The target is a YCII-related domain-containing protein from Gordonia amarae.

Target sequence (residues named without a prefix): MTFLLVNTLRADASGDARTEFRDAHIAHVQRNVESGLVTSLSRLFDTDGTTLIGGHFLLDTDSAAAAQAFYEQDPYVREGIWESTLMAKAEIVTPGAPPPPAVS

Starting antibody Fv (heavy chain H:, light chain L:, each numbered sequentially): VH: EVQLQQSGADLVKPGASVKLSCTASGFIFTKYYMHWVKQRPEQGLEWIGRINTGNGETKYDPKFQGKATITTDTSSNTAYLQLSSLTSEDTAVYYCASSDIISLYGVEYWGQGTSVTVSS VL: DIQMTQSPASLSASVGETVTITCRASGNVGDDLAWYQQKQGKSPQLLVYSVNKLTDGVPSRFSGSGSGTQYSLKINSLQPEDFGSYYCQHTLVVPWTFGGGTKLEIK

In silico complex, binder last:
Amino acid sequence: MTFLLVNTLRADASGDARTEFRDAHIAHVQRNVESGLVTSLSRLFDTDGTTLIGGHFLLDTDSAAAAQAFYEQDPYVREGIWESTLMAKAEIVTPGAPPPPAVS
Amino acid sequence: EVQLQQSGADLVKPGASVKLSCTASGFIFTKYYMHWVKQRPEQGLEWIGRINTGNGETKYDPKFQGKATITTDTSSNTAYLQLSSLTSEDTAVYYCASSDIISLYGVEYWGQGTSVTVSS
Amino acid sequence: DIQMTQSPASLSASVGETVTITCRASGNVGDDLAWYQQKQGKSPQLLVYSVNKLTDGVPSRFSGSGSGTQYSLKINSLQPEDFGSYYCQHTLVVPWTFGGGTKLEIK
């Protein structure tokens, strides 16, 4: 099982406030990628593909406490730059490839 | 100390291909994109594309799709740019450069550049 | 794709003057905006990242500003080593497009 986080940017967070804390946020993410906790991450854009609206993380842990600590230690959480966060424990399912055509 | 050492200058004929190399020292690991950038004197810098050194995923500017192919050899910390079907428009200096895959601050380390001249 | 329009294309200035180079994005690039300096015969070097953050070793006479689609690089009290070419670049989405460049020449 994996923890999934989907963070939504505050509507006005593309200005100076996000920039001020970006270095600390990136360092937080980099540490947790290096430790192996963060196994996947995304920047989320609206449907036109150019307006940044949030971020996504997959955490390789069964520990809710570890997932909560990762969330709480993010400077963007502390400074209210992530307006909201969905945190869920997830079972990742990868659909199989279609079977090859039958050999006659 | 990170250093990016590029292969030497190439003089090539139209229609041929060329493969440029960029060897990193001081460590390549899953934290880097390797980028390729073209510079003609009149046009300045053009971003060609990048490769994720950790998983081999590539992205290109559409204007270089089919022209450029970016690969890596992780055992030698080397990225490659292959340019195909060369024309005089491909005459330029080509830079490799690296960026951290998480921060996306920009390209932080640059190679010395490789001059490619396509003679007609 | 997001295009970067940089102005002026060339600029003549004297040592000690203050200059401003501008860059306009065709879409909102937020804080994913960088500036590069390229001295004659050399590779480009990252000068400013995240709009207004100076790369280590860059003198404080350089400053970046802007948001949304309008960005500027200001160089206070020009020094002889500041002459060369300057490029903006966005890093929001692929492709990571550069501006057309500004050649800063000594008057």

All structures and binding effects here are computed predictions, not experimental measurements.

How does predicted affinity change with L:G30Q + L:D32E? It rises, and both mutations are kept. In CDR-L1, the glycine only grazes S14, whereas glutamine rests against T51 and L52 and makes backbone hydrogen bonds with R18 and L52. The longer acid at L:32 keeps its salt bridges to R22 and R43 and adds R18, while neighbouring L:D31 loses its own salt bridges.

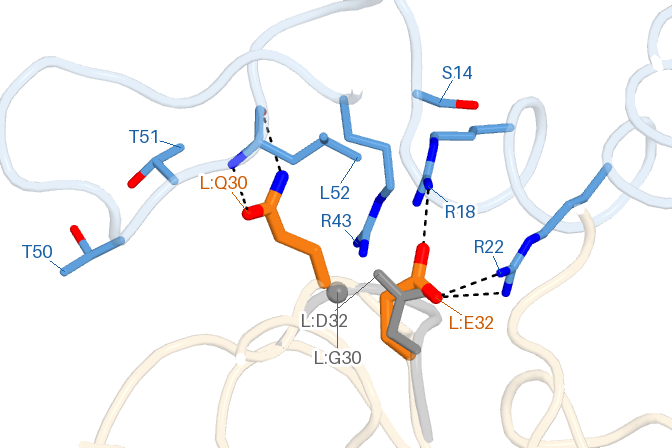
L:G30Q + L:D32E near R18, R22, R43 and L52, with old side chains gray, new ones orange and target residues blue. Only one of the repeated predictions is pictured each time, with dashes for its possible hydrogen bonds; the text counts only contacts that most of the models share.

Does H:I102N + L:L92Y make the modelled complex less stable? Yes, far less, and no reliable binding pose emerges. H:I102 in CDR-H3 lies against helix residues V29, Q30 and V33, and L:L92 in CDR-L3 against F45. Polar asparagine may suit that helical patch poorly, or tyrosine may be too bulky.

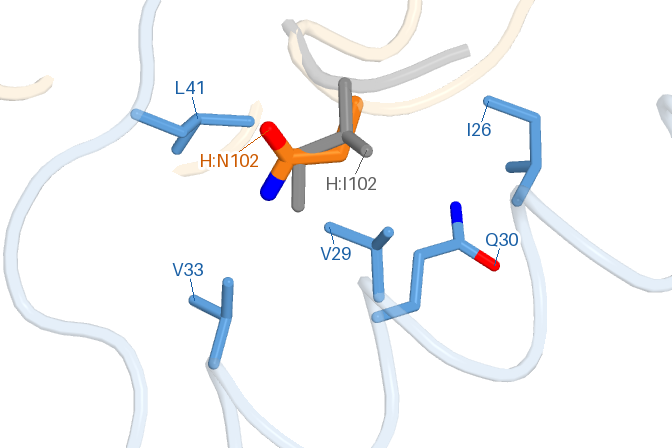
H:I102N laid onto the earlier design's pose, beside V29, Q30 and V33.

Is L:V93H predicted to be beneficial, detrimental or neutral? Beneficial, so it joins the best design so far. This CDR-L3 valine touches only F45, on a target strand. Histidine keeps that contact and reaches loop residue T50, which probably outweighs the contacts lost elsewhere with T51 and R22.

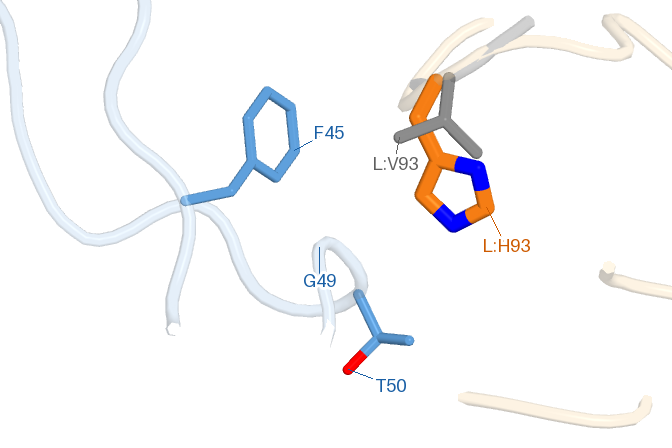
L:V93H beside F45, G49 and T50.

What happens to predicted affinity with L:Q30D + L:H93V? It falls sharply. Aspartate gains a salt bridge to R18 but gives up glutamine's packing and hydrogen bond at L52, while valine loses T50. The new charge pair apparently cannot replace the hold on this target loop.

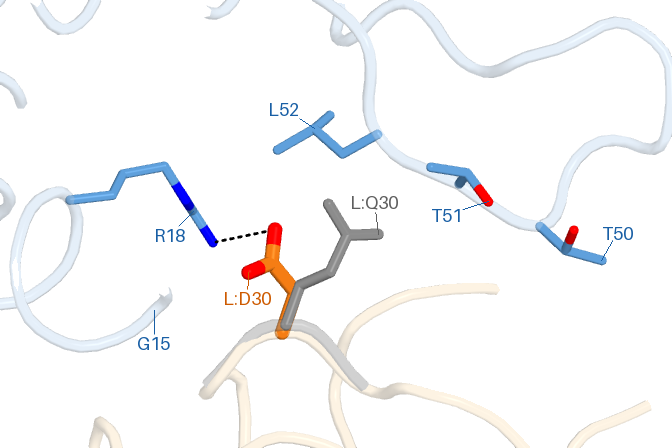
L:Q30D near R18, T51 and L52.

Is H:T53A + L:S50E expected to destabilize the complex? Yes. H:53, in CDR-H2, has no lasting target contact with either side chain. In CDR-L2, serine only brushes T19 and R22, while glutamate forms a salt bridge with R22 but sits near the negative D23. L:K53 gains a bridge to D23, and H:Y105 loses its packing against R22. Repulsion from D23 may contribute to the decline.

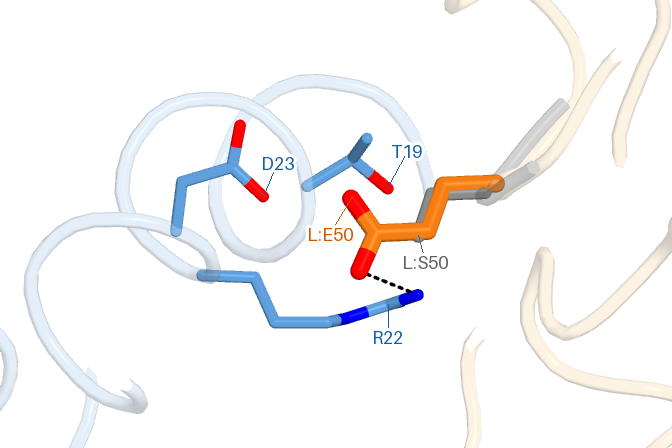
L:S50E beside T19, R22 and D23.

Does the model find L:Q30G helpful, harmful or neutral? Very harmful. Returning to glycine removes this position's contacts with R18 and L52, and the salt bridges L:D31 regains with R18 and R22 do not rescue the design. Because the mutation stands alone, it shows how much the prediction depends on this glutamine.

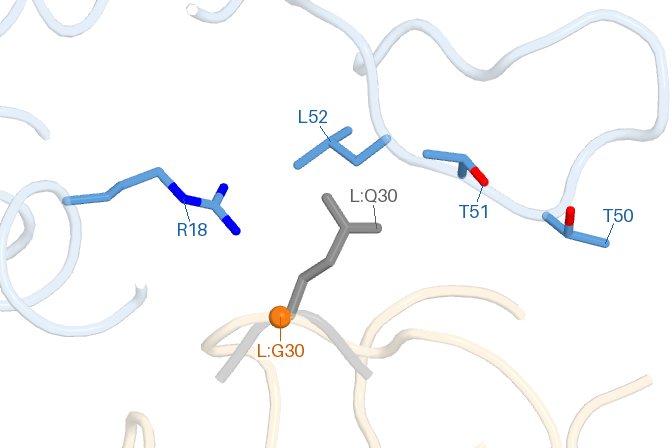
L:Q30G near R18, T51 and L52.

Which way does computed affinity move with H:T53A + L:E32D + L:S50E? Down. The shorter acid at L:32 pairs with R18 and R43 instead of R18 and R22. L:E50 takes up R22, again close to D23, and H:A53 makes no steady contact. Either acid could be responsible.

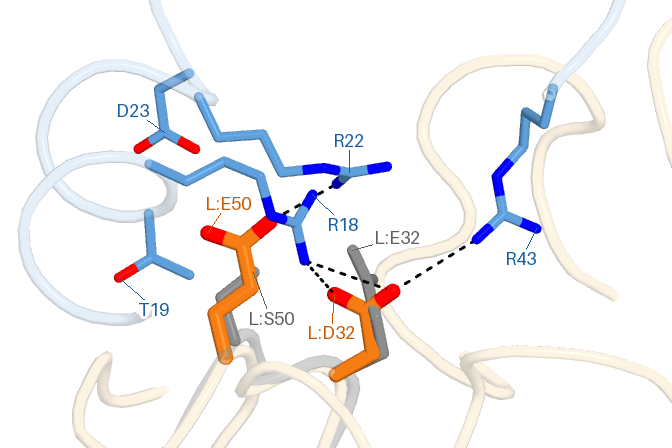
L:E32D + L:S50E among R18, R22, D23 and R43.

Does H:S103G + L:D31G + L:L92Q weaken the predicted association? Yes. H:103 in CDR-H3 keeps its backbone hydrogen bond to R22, and L:Q92 retains leucine's contacts with R43 and F45 while adding a hydrogen bond to T50's backbone. The visible loss is at L:31, which no longer packs against G15 or bonds to T19. The glycines may also loosen their loops.

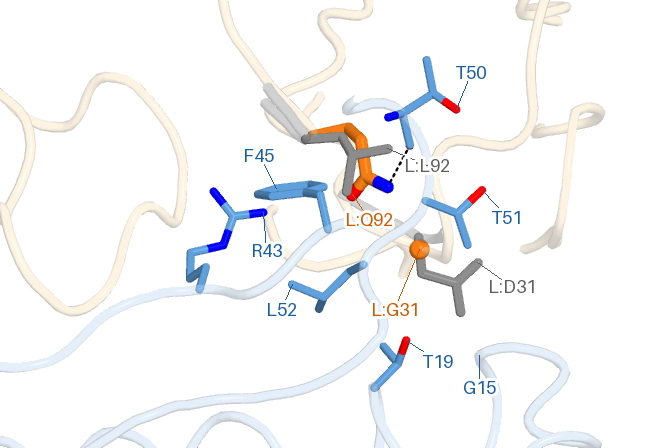
L:D31G + L:L92Q near G15, T19, F45 and T50.

Would you call the predicted effect of H:Y105W + L:S50L beneficial, detrimental or neutral? Detrimental. Tryptophan in CDR-H3 preserves tyrosine's hydrogen bond to D23 but loses its packing against R22, which L:L50 now touches. Larger, more hydrophobic side chains may fit this charged stretch of helix poorly.

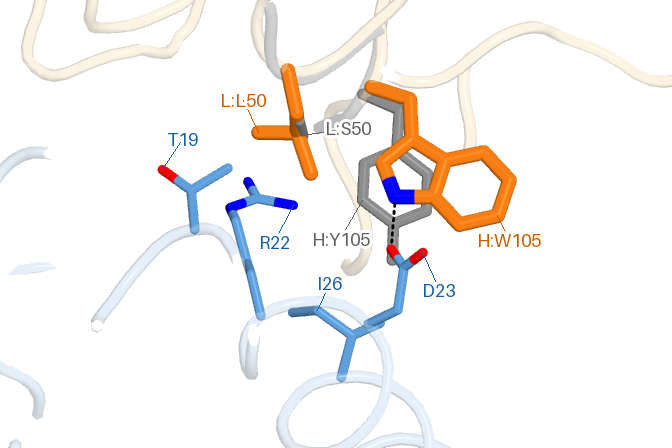
H:Y105W + L:S50L beside R22, D23 and I26.

How does predicted affinity respond to L:T55V? It holds about steady, and the mutation is not kept. Neither side chain at this CDR-L2 position makes a lasting target contact, which likely explains why trading a hydroxyl for a methyl matters little.

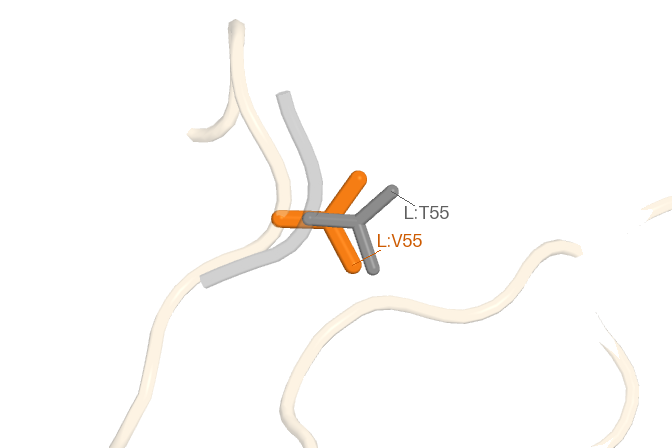
L:T55V, with no target residue close enough to draw.

Does L:E32D alone make the modelled complex less stable? Yes. Aspartate keeps the salt bridges to R18 and R22 and even adds R43, while L:D31 gains a hydrogen bond to D16's backbone, so the contacts do not explain the decline. Glutamate's extra methylene may allow better geometry.

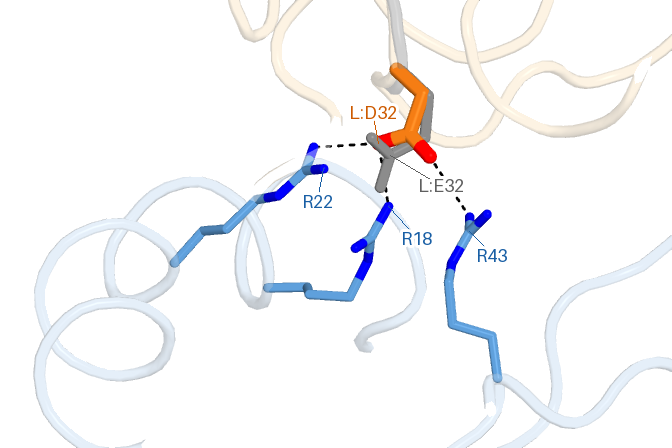
L:E32D among R18, R22 and R43.

Is L:D31E + L:K53E + L:L92I a predicted gain, a loss or neither? A loss. L:E31 still touches G15 but drops the hydrogen bond to T19. In CDR-L2, a lysine that only skims the target becomes an acid near D23. Isoleucine keeps leucine's contacts and adds L52, so the missing bond and the like charges are the likelier causes.

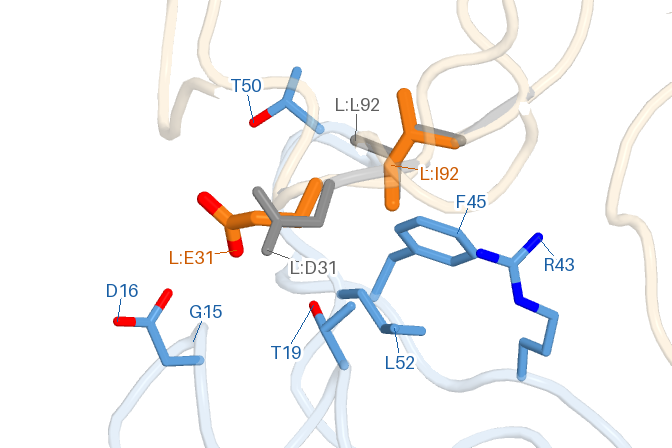
L:D31E + L:L92I near G15, T19, F45 and L52.

What does H:D100M + H:S103Q + L:L92A do to predicted affinity? It lowers it greatly, and the binder can no longer be placed with confidence. Methionine cannot replicate H:D100's hydrogen bond to Q30, glutamine adds bulk where H:S103 bonds to R22, and alanine offers F45 little surface. Any of these could contribute.

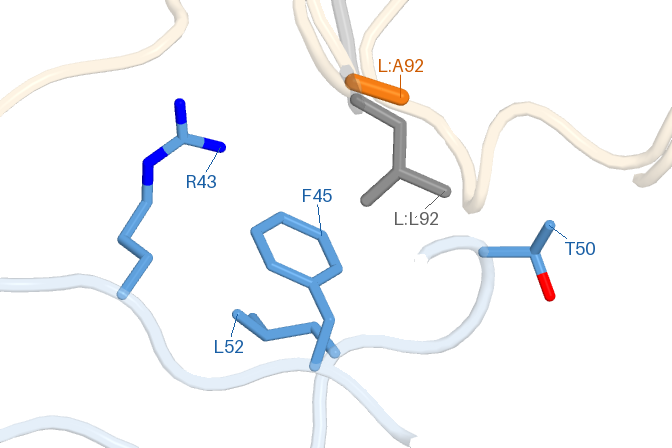
L:L92A beside R43, F45 and L52.

Does L:E32Q destabilize the computed complex? Yes, severely. Glutamine is nearly the same size but uncharged, and the salt bridges to R18 and R22 give way to a hydrogen bond with R43. Since aspartate costs less, charge seems to matter most among these arginines, and length second.

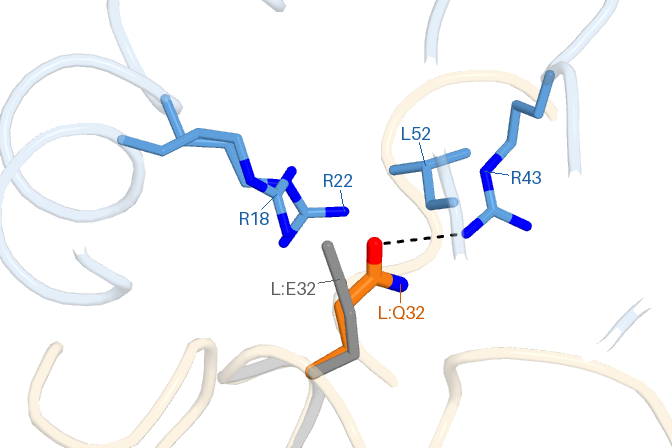
L:E32Q among R18, R22 and R43.

Is H:V107M + L:Y49R + L:S50E predicted to be beneficial, detrimental or neutral? Beneficial, and all three enter the best design so far. The framework tyrosine at L:49 hardly reaches D23, but arginine forms a salt bridge with it, as L:K53 now does too. L:E50 pairs with R22 and rests against T19, still near D23. Both earlier designs with this glutamate fare worse, so the arginine plausibly offsets the repulsion. H:107 in CDR-H3 has no steady contact before or after, though an indirect contribution is possible.

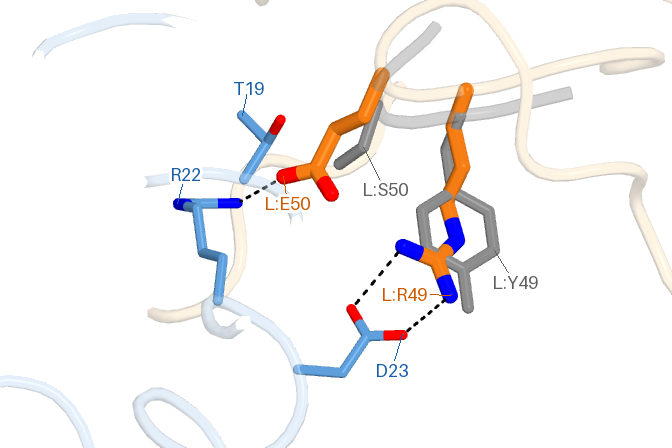
L:Y49R + L:S50E beside T19, R22 and D23.

Where does predicted affinity go with H:I102S + L:R49K? Far down, with no dependable pose. Small, polar serine probably cannot cover I26, V29, Q30 and V33 as isoleucine does. Lysine keeps the positive charge but may not reproduce arginine's pairing with D23, and the two effects cannot be separated.

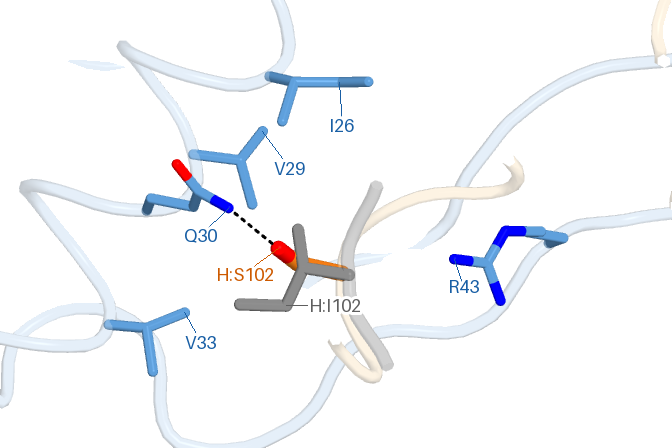
H:I102S beside I26, V29, Q30 and V33.

Does L:N28V make the predicted association less stable? No, stability is about the same, and the mutation is left out. Asparagine and valine both only graze T50, suggesting that this CDR-L1 position lies at the rim of the interface.

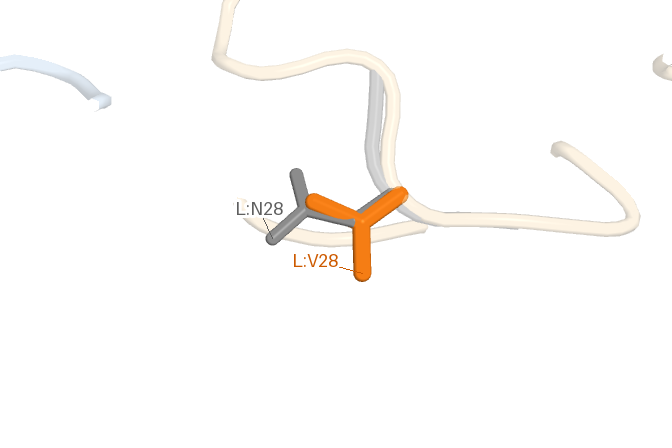
L:N28V, with no target residue close enough to draw.

The best design overall carries H:V107M + L:G30Q + L:D32E + L:Y49R + L:S50E + L:V93H. It is predicted to bind far better than the start, through a confidently modelled interface.

Its sequence is: VH: EVQLQQSGADLVKPGASVKLSCTASGFIFTKYYMHWVKQRPEQGLEWIGRINTGNGETKYDPKFQGKATITTDTSSNTAYLQLSSLTSEDTAVYYCASSDIISLYGMEYWGQGTSVTVSS VL: DIQMTQSPASLSASVGETVTITCRASGNVQDELAWYQQKQGKSPQLLVREVNKLTDGVPSRFSGSGSGTQYSLKINSLQPEDFGSYYCQHTLHVPWTFGGGTKLEIK

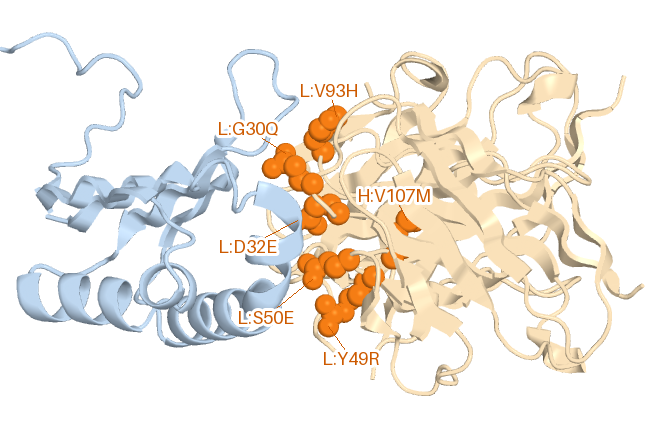
The final complex, with the target pale blue, the binder pale orange and side chains that differ from the start as orange spheres.

What, then, does this target want from a binder? The predictions most clearly favor glutamine at L:30, reaching L52, and glutamate at L:32, pairing with R18 and R22. They also prefer histidine to valine at L:93, spanning F45 and T50. At the adjacent R22 and D23, they favor complementary charges together, L:E50 with L:R49 and L:K53, although that evidence comes from combined mutations.

The favored designs also keep hydrophobic side chains at H:I102 against the helix, H:L104 against R43 and L:L92 against F45, along with hydrogen bonds from H:S103 to R22 and H:Y105 to D23. The predictions argue against glycine at L:30 and against shortening or neutralizing L:E32. More tentatively, they disfavor polar replacements for H:I102 and acids near D23 without enough positive charge alongside. An added salt bridge alone does not guarantee better predicted binding.